# Reshaping a nanobody against a periplasmic divalent cation tolerance protein

The target was the periplasmic divalent cation tolerance protein from Actinomycetes.

Target sequence: MSGQLATLGSAIRSERDDVTDEHVVVISTTDSAESAAELAKAIVDARLAACVQVSSPIRSVYRWDGVVQDDQEWQLWIKSARDRLDELTAFIKANHSYDTPEVVALPIVGGNPDYLKWITDETRG

Starting nanobody, numbered sequentially along the chain: QVQLVETGGGLVQPGGSLRLSCTASGFDSDAPIMTWYRQAPGKQRELVAVIVVRTDYTNYTDSVRGRFTISRDNTKNMVYLQMNSLKPEDTAVYYCNVDGNSSWGQGTQVTVSS

This is the structural model for those sequences.
Amino acid sequence: MSGQLATLGSAIRSERDDVTDEHVVVISTTDSAESAAELAKAIVDARLAACVQVSSPIRSVYRWDGVVQDDQEWQLWIKSARDRLDELTAFIKANHSYDTPEVVALPIVGGNPDYLKWITDETRG
Amino acid sequence: QVQLVETGGGLVQPGGSLRLSCTASGFDSDAPIMTWYRQAPGKQRELVAVIVVRTDYTNYTDSVRGRFTISRDNTKNMVYLQMNSLKPEDTAVYYCNVDGNSSWGQGTQVTVSS
Repeated sequence: MSGQLATLGSAIRSERDDVTDEHVVVISTTDSAESAAELAKAIVDARLAACVQVSSPIRSVYRWDGVVQDDQEWQLWIKSARDRLDELTAFIKANHSYDTPEVVALPIVGGNPDYLKWITDETRG
Repeated sequence: QVQLVETGGGLVQPGGSLRLSCTASGFDSDAPIMTWYRQAPGKQRELVAVIVVRTDYTNYTDSVRGRFTISRDNTKNMVYLQMNSLKPEDTAVYYCNVDGNSSWGQGTQVTVSS
């Protein structure tokens, strides 16, 4: 973080690692296990993610139209490349049963390089 | 602002065919997700078909699979829905959309009746 050392440190960093290997986990939810499975399959078939993991049921507490709800939902944990995020978001919005679906992206800050490369490769074609 | 113009609807007998067209403009993405939806009287709007322009991946709701085909024109920002073997239950206003955008065009009416 120091000015003089940060400048030297920045010159040593590989540009390749900063540009091409960004990955995300995208979280979405549905109101049934069946709709979660259908959406998960569609996302992978469209090559918008390498993997979609569907949770066991979760308990969702939220306010909707002035009323606090307490519902059962299913999460999708979607492993994709950062550069597919906009396309993936549009796909989920177009194919989701909710009018305002949850689509939230979390950066993958690192991990097994072979796994991360697989995510990239599966979203290129 | 996204602009969506649907054309090609009409009255057709059961077993007939129609080809719908959608011109989409005002969206930012180079490789959009293009969709067709339909809404019958008294019913919720439902997804009919989707195309991922980057890869030409297509998918359909089960009730139209094998009868309807979504396609696109590379040079004209157009998406099509070829509808074959039409049935009375296909009667609806058909809407296209791009990238899950919240605005809608006027749609085009398809009526299948004997």

All structures were computed, and the effects on binding were predicted from those models rather than measured.

## Design 1: p.Ala31Val/p.Pro32Tyr

Neither Ala31 nor Pro32, in the binder's CDR1, made lasting contact with the target. The predicted effect of replacing both was favorable, and this design became the parent.

Val31 still found no steady partner, but Tyr32 lay against the target's Asp86 and Glu87. The larger ring plausibly reached surface that proline could not, although the two replacements were not tested separately.

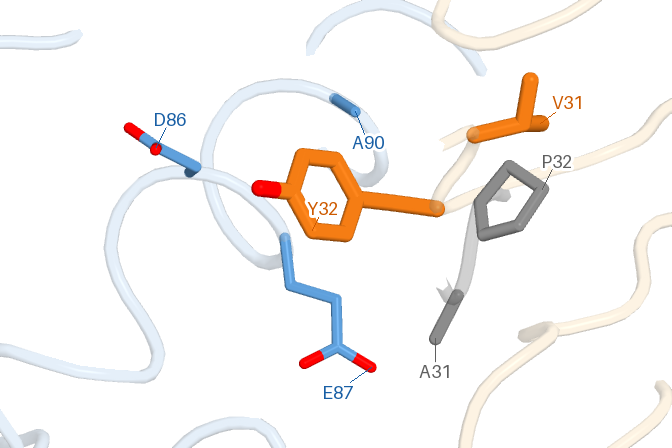
The p.Ala31Val/p.Pro32Tyr replacements, with old side chains in gray, new ones in orange, and target Asp86, Glu87 and Ala90 in blue. These views use one predicted model apiece and draw its polar contacts as dashes; the text counts only contacts that most of the models share.

## Design 2: p.Tyr32Glu/p.Tyr57Phe

The binder's Tyr32 rested on target Asp86 and Glu87, and its CDR2 residue Tyr57 on target Asp45, Ala46 and Phe91. Together, these replacements in the binding loops strongly disfavored predicted binding, and the parent was kept.

No reliable binding orientation emerged. Glutamate beside two acidic residues would probably be repelled, but losing the hydroxyl at position 57 may also have mattered.

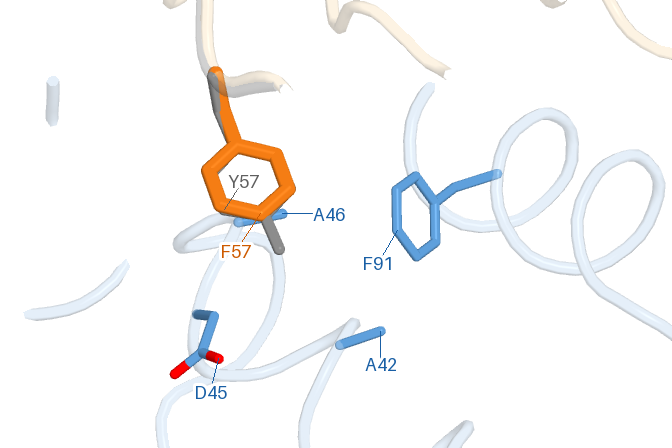
The p.Tyr57Phe replacement, overlaid on the parent's pose, with target Ala42, Asp45, Ala46 and Phe91.

## Design 3: p.Asp99Asn

Asp99, in CDR3, sat against the target's Ala90. Exchanging its carboxylate for an amide was predicted to make the binder far inferior to the parent.

The nanobody could no longer be placed with any certainty. The two side chains are nearly the same size, and the contact with alanine did not explain so large an effect.

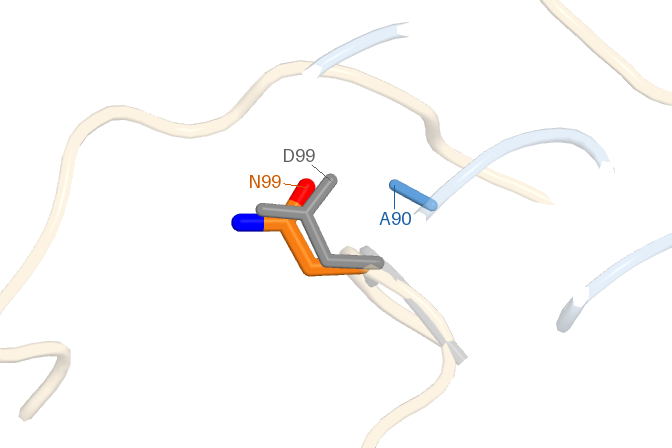
The p.Asp99Asn replacement, overlaid on the parent's pose, beside target Ala90.

## Design 4: p.Ile33Val

Ile33, in CDR1, made hydrophobic contact with the target's Ala90 and Phe91. Trimming it to valine was predicted to improve binding, and this design became the parent.

Val33 kept both partners. Valine retains the β-branch with one carbon fewer, so it probably fitted a tight space more comfortably.

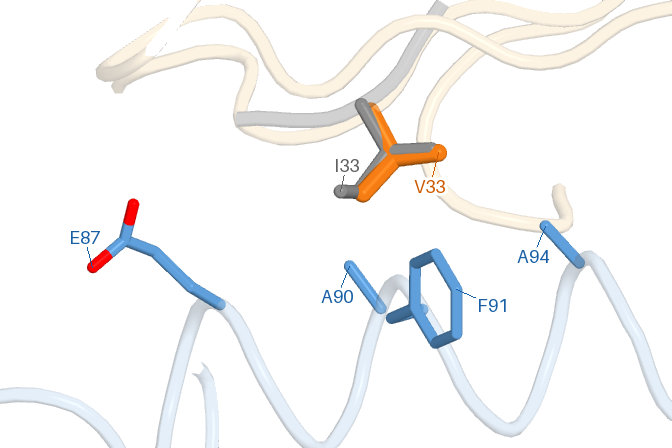
The p.Ile33Val replacement with target Glu87, Ala90, Phe91 and Ala94.

## Design 5: p.Thr35Leu

Thr35, at the end of CDR1, only grazed the target's Ala94. The computed effect of leucine here was strongly unfavorable, and it was dropped.

The modelling gave no convincing complex. A light contact need not mean spare room, and leucine may have crowded the site or removed a useful hydroxyl.

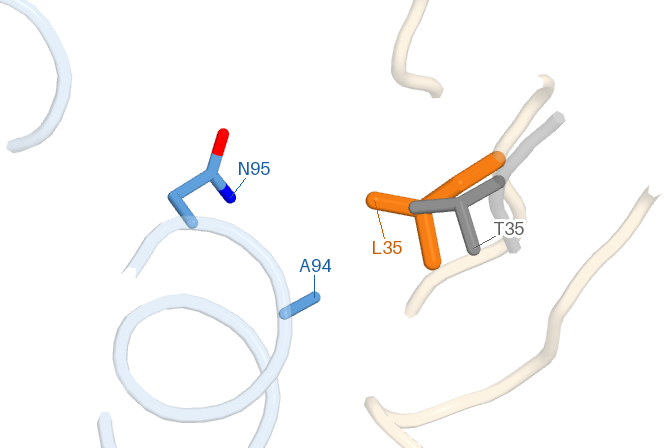
The p.Thr35Leu replacement with target Ala94 and Asn95.

## Design 6: p.Thr55Asn/p.Asp99Asn

Thr55, in CDR2, brushed Gly125 at the end of the target chain, while the binder's Asp99 lay against target Ala90. This pair of replacements favored binding in the model, and both passed into the new parent.

Asn55 settled against target Gly125 and hydrogen-bonded to its backbone and that of Ala46. The binder's neighboring Arg54 gained hydrogen bonds to the target backbone at Arg47 and Gly125, and Asn99 kept the contact with Ala90. The new network makes Asn55 the likelier contributor, especially as Asn99 had fared badly alone. However, Asn55 was not introduced by itself, and the parent had also acquired Val33 since design 3.

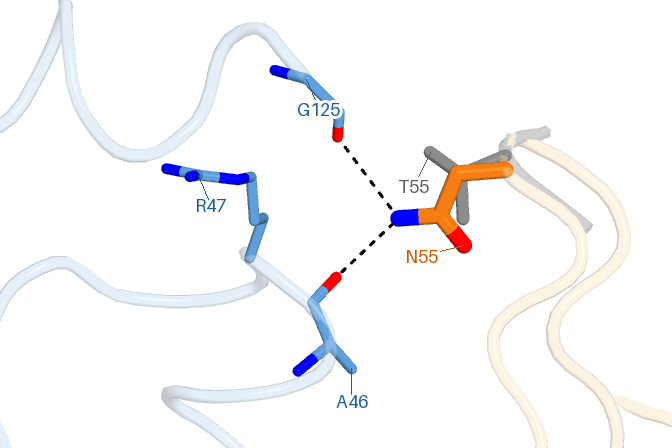
The p.Thr55Asn replacement with target Ala46, Arg47 and Gly125.

## Design 7: p.Gly100Glu

Gly100, in CDR3, lay just within reach of the target's Ala90, Lys93 and Ala94. In predicted binding, glutamate left the design inferior to the parent.

Glu100 pressed against target Lys93 and Ala94, but no salt bridge to the lysine appeared. The added contact may not have repaid the cost of partly burying a charge or losing glycine's backbone freedom.

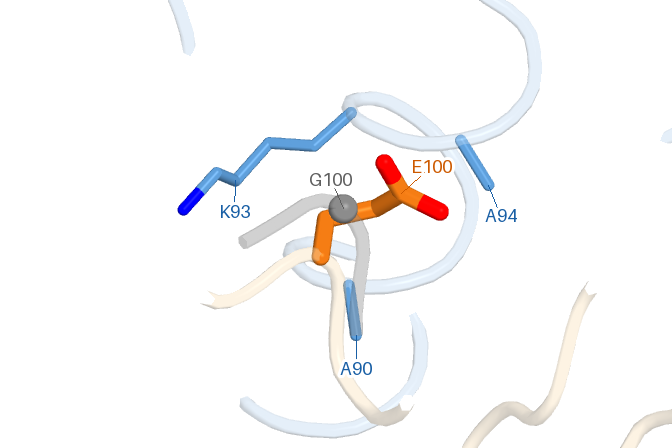
The p.Gly100Glu replacement with target Ala90, Lys93 and Ala94.

## Design 8: p.Asn55Leu

The binder's Asn55 hydrogen-bonded to the target backbone at Ala46 and Gly125. Leucine, similar in size but nonpolar, was expected to impair binding severely and was not kept.

The nanobody shifted, leaving Leu55 only skimming target Ala46, Arg47 and Gly125. Binder Arg54 lost its hydrogen bond to Gly125, and binder Val50 came away from target Phe91. The amide apparently helped hold the wider interface in register.

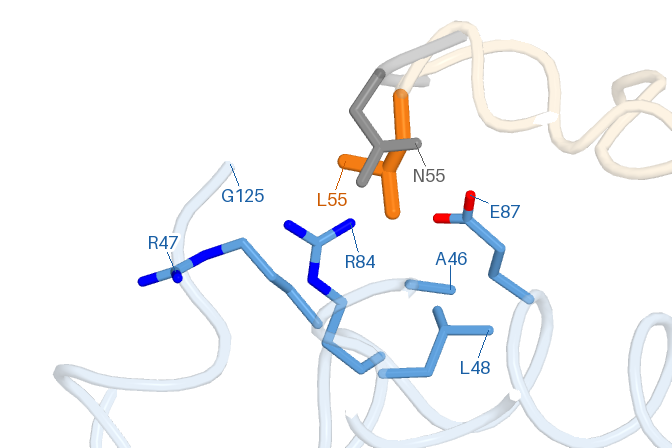
The p.Asn55Leu replacement with target Ala46, Arg47, Leu48, Arg84, Glu87 and Gly125.

## Design 9: p.Arg54Pro

Arg54, in CDR2, formed a salt bridge with target Glu87 and hydrogen bonds to the target backbone at Arg47 and Gly125. It also lay against target Arg84, despite their like charges. The prediction for proline was highly unfavorable, and arginine stayed.

No dependable pose was found. Proline can supply neither the charge nor the hydrogen-bond donors, and it may also have distorted the loop.

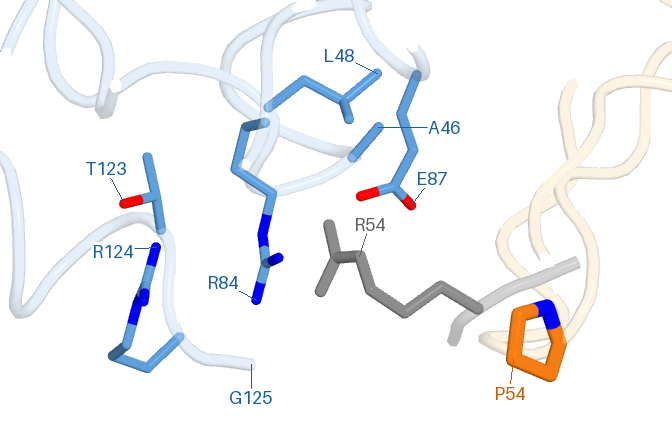
The p.Arg54Pro replacement, overlaid on the parent's pose, with target residues including Arg84, Glu87 and Gly125.

## Design 10: p.Val33Pro/p.Val50Gln

Val33 in CDR1 and Val50 in CDR2 both touched the target's Phe91, with Val33 also meeting Ala90. These replacements within the binding surface weighed heavily against predicted binding and were discarded.

The binder's placement became uncertain. Proline removes a backbone hydrogen-bond donor, and glutamine brings a polar group to a hydrophobic patch, so either could have been responsible.

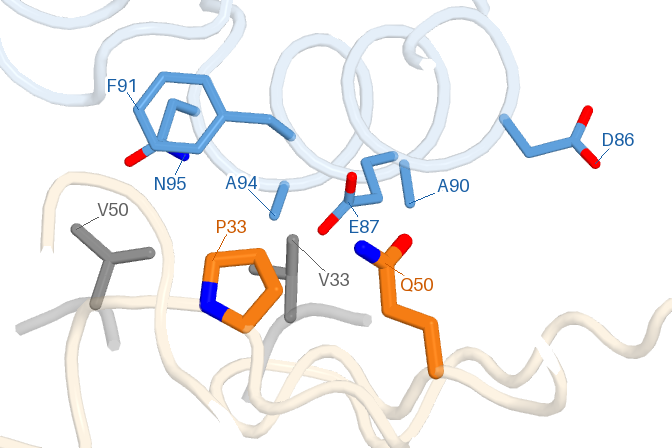
The p.Val33Pro/p.Val50Gln replacements with target residues including Ala90, Phe91 and Ala94.

## Design 11: p.Tyr32Thr

In this parent, the binder's Tyr32 spanned target Asp86, Glu87 and Ala90. Threonine was predicted to make a poorer binder than the parent.

Thr32 reached only Glu87. The long aromatic side chain probably earned its place by covering more of the target helix, which also supports a role for it in design 1.

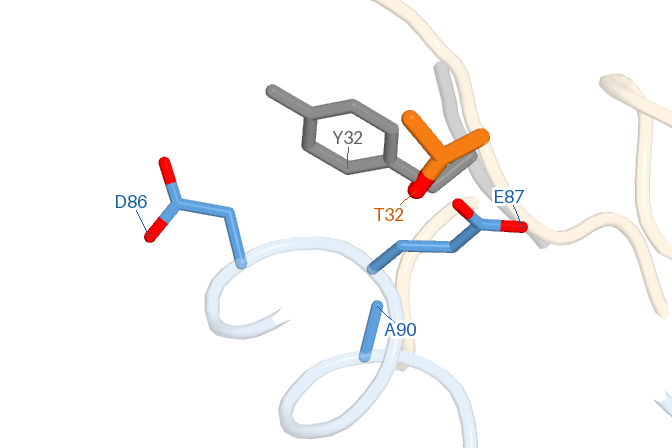
The p.Tyr32Thr replacement with target Asp86, Glu87 and Ala90.

## Design 12: p.Val33Glu

The binder's Val33 sat on the nonpolar side chains of target Ala90 and Phe91. Glutamate greatly impaired modelled binding, and valine was retained.

There was no well-defined complex. A carboxylate here would probably lose its water without finding a partner, and the target's nearby Glu87 could add repulsion.

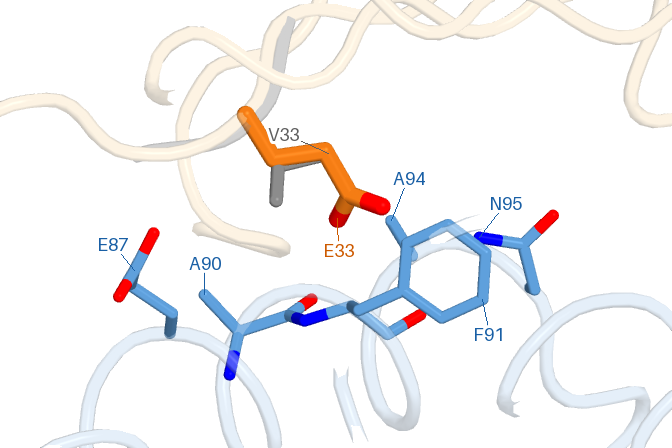
The p.Val33Glu replacement, overlaid on the parent's pose, with target residues including Glu87, Ala90 and Phe91.

## Design 13: p.Val33Leu

Leucine offered a larger hydrophobic side chain where the binder's Val33 met target Ala90 and Phe91. Its predicted effect was strongly unfavorable, so the parent stood.

Again the nanobody found no trustworthy orientation. Since isoleucine, of the same size, had been accommodated earlier, the site appeared to select for a β-branched shape as well as hydrophobicity.

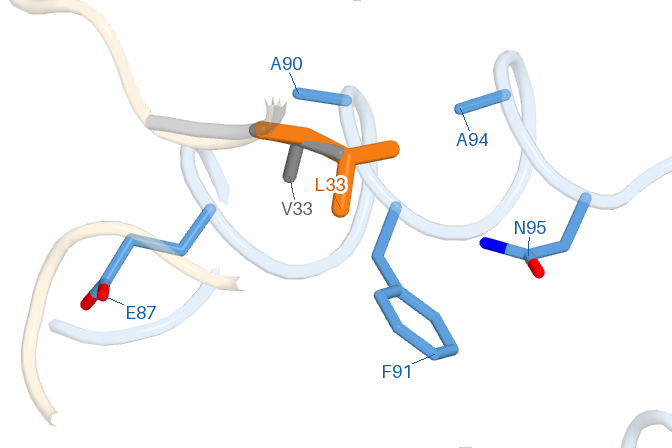
The p.Val33Leu replacement, overlaid on the parent's pose, with target residues including Ala90, Phe91 and Ala94.

## Design 14: p.Ser29Phe/p.Arg54Lys

Ser29, in CDR1, had no regular target partner, whereas the binder's Arg54 engaged target Arg47, Arg84, Glu87 and Gly125. The two replacements sharply disfavored computed binding, and neither was kept.

The complex was too uncertain to read contacts from. Lysine keeps the charge but lacks the guanidinium group that lets arginine bond to several partners at once. That could explain the loss, though an effect of the bulky Phe29 cannot be excluded.

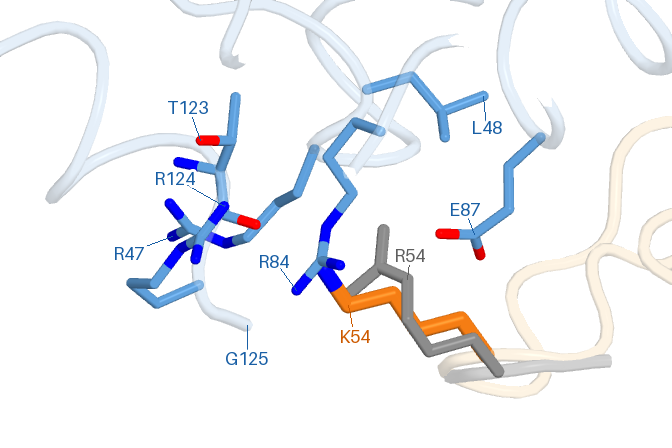
The p.Arg54Lys replacement, overlaid on the parent's pose, with target residues including Arg47, Arg84, Glu87 and Gly125.

## Design 15: p.Val33Ile/p.Tyr57Val

The binder's Val33 contacted target Ala90 and Phe91, while its Tyr57 covered target Asp45, Ala46 and Phe91. With both replaced, the binder was predicted to fall far below the parent.

No credible docking emerged. Isoleucine had supported a defined interface before, though less well than valine, so suspicion falls mainly on Val57, which was probably too short to bridge the two target helices.

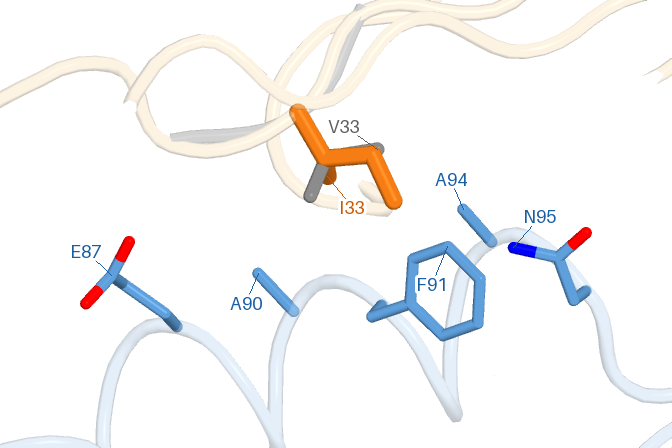
The p.Val33Ile replacement, overlaid on the parent's pose, with target residues including Ala90 and Phe91.

## Design 16: p.Thr35Val

The binder's Thr35 made glancing contact with target Ala94, and valine preserved its shape while swapping the hydroxyl for a methyl group. This was predicted to weaken binding greatly, and threonine stayed.

Val35 still grazed Ala94, but the nanobody moved and its Arg54 lost the backbone hydrogen bonds to target Arg47 and Gly125. Taken with the leucine result, this suggested that the hydroxyl mattered, perhaps within the binder itself, since the target contacts revealed no job for it.

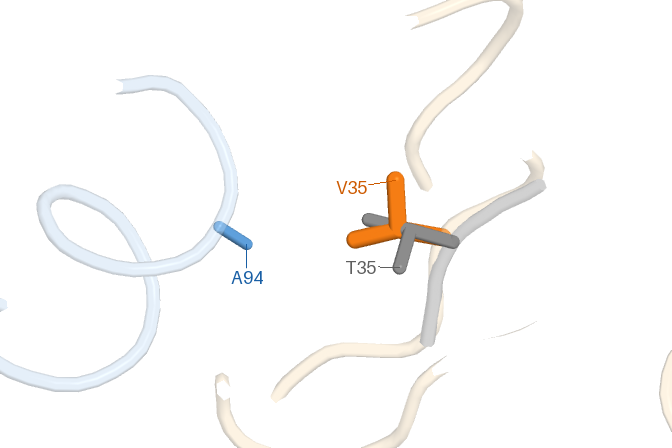
The p.Thr35Val replacement beside target Ala94.

## Design 17: p.Asn99Lys

Asn99, in CDR3, rested against the target's Ala90. The modelled effect of lysine was very unfavorable, and it was not carried forward.

The binding mode was left unresolved. A long, charged side chain may have been hard to fit against the helix, although the lone alanine contact gave little evidence of the cause.

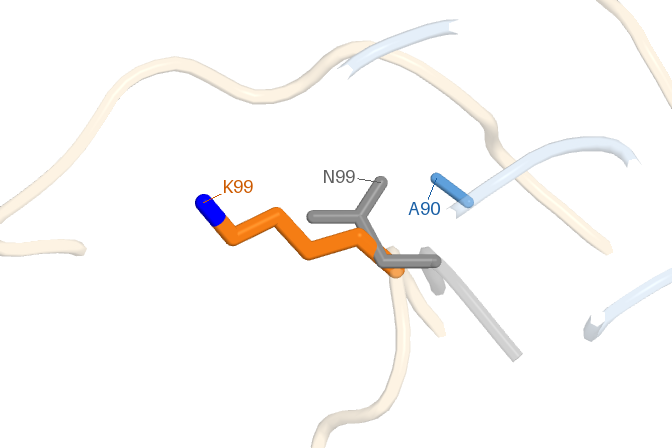
The p.Asn99Lys replacement beside target Ala90.

## Design 18: p.Val33Leu/p.Asp56Gly

The binder's Val33 lay on target Ala90 and Phe91, while Asp56, in CDR2, made no persistent target contact. In the prediction, this combination strongly disfavored binding, leaving the parent unchanged.

The nanobody could not be reliably positioned. Leu33 alone had done the same in design 13, so it was enough to account for the result, and glycine provided no evident rescue.

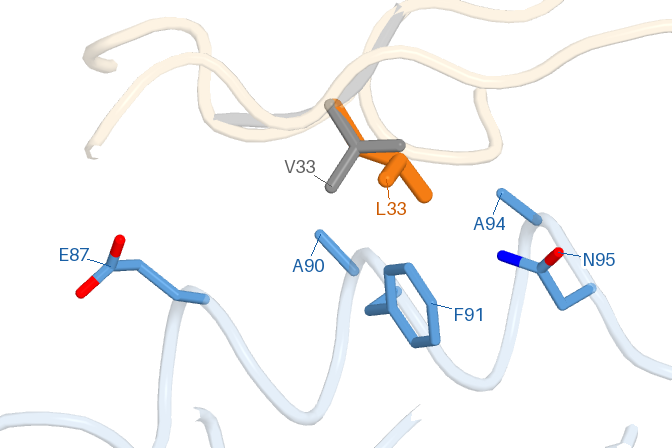
The p.Val33Leu replacement, overlaid on the parent's pose, with target Glu87, Ala90, Phe91, Ala94 and Asn95.

## Design 19: p.Val50Gly/p.Asn99Ser

The binder's Val50 touched target Phe91, and its Asn99 touched target Ala90. Shrinking both was expected to make the binder inferior to the parent, which was retained.

Gly50 lost contact with the target, and Ser99 scarcely reached Ala90. Binder Asn59 gained a hydrogen bond to target Asn95, but the framework's Tyr37 lost its bond to the backbone of target Ala94. Reduced packing probably contributed, though the two replacements could not be disentangled.

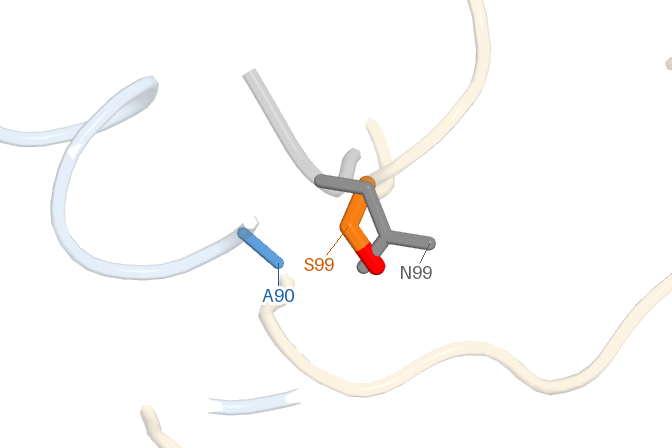
The p.Asn99Ser replacement beside target Ala90.

## The final design and what the target wants

The best binder overall was design 6, carrying p.Ala31Val/p.Pro32Tyr/p.Ile33Val/p.Thr55Asn/p.Asp99Asn. Its predicted binding was far better than that of the starting nanobody, although its interface was modelled with only moderate certainty.

Final sequence: QVQLVETGGGLVQPGGSLRLSCTASGFDSDVYVMTWYRQAPGKQRELVAVIVVRNDYTNYTDSVRGRFTISRDNTKNMVYLQMNSLKPEDTAVYYCNVNGNSSWGQGTQVTVSS

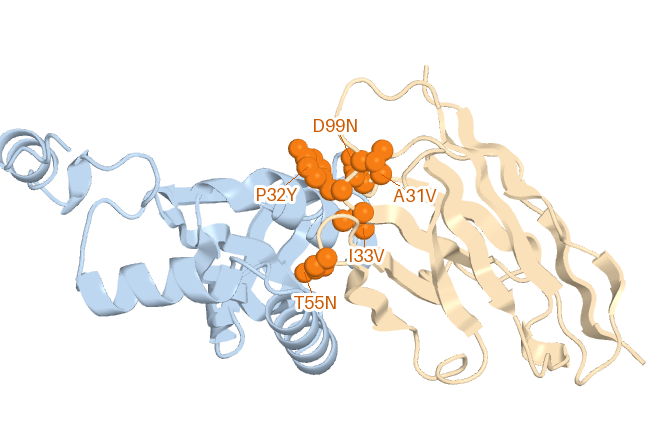
The final complex, with the target in pale blue, the binder in pale orange, and side chains that differ from the start as orange spheres.

The predictions favor a close hydrophobic fit around the target's Ala90 and Phe91, supplied by the binder's Val33, Val50 and Val52. Position 33 did best with a small, β-branched side chain. Tyrosines flank this patch, with binder Tyr32 covering target Asp86, Glu87 and Ala90, and binder Tyr57 reaching from target Phe91 to Asp45 and Ala46.

They also favor polar CDR2 residues that can engage the target's exposed backbone: arginine at 54, which additionally pairs with target Glu87, and asparagine at 55. Elsewhere in the binder, they support keeping Thr35, Gly100 and a compact polar residue at 99, where the merit of asparagine depended on the surrounding sequence. The framework's Tyr37 and Leu47 met target Ala94 and Asn95, respectively, but like Val52 they were never varied.

The changes to avoid in the binder, on these predictions, are glutamate or leucine at 33, nonpolar replacements at 35 or 55, loss of Arg54, shortening of the tyrosines, lysine at 99 and glutamate at 100.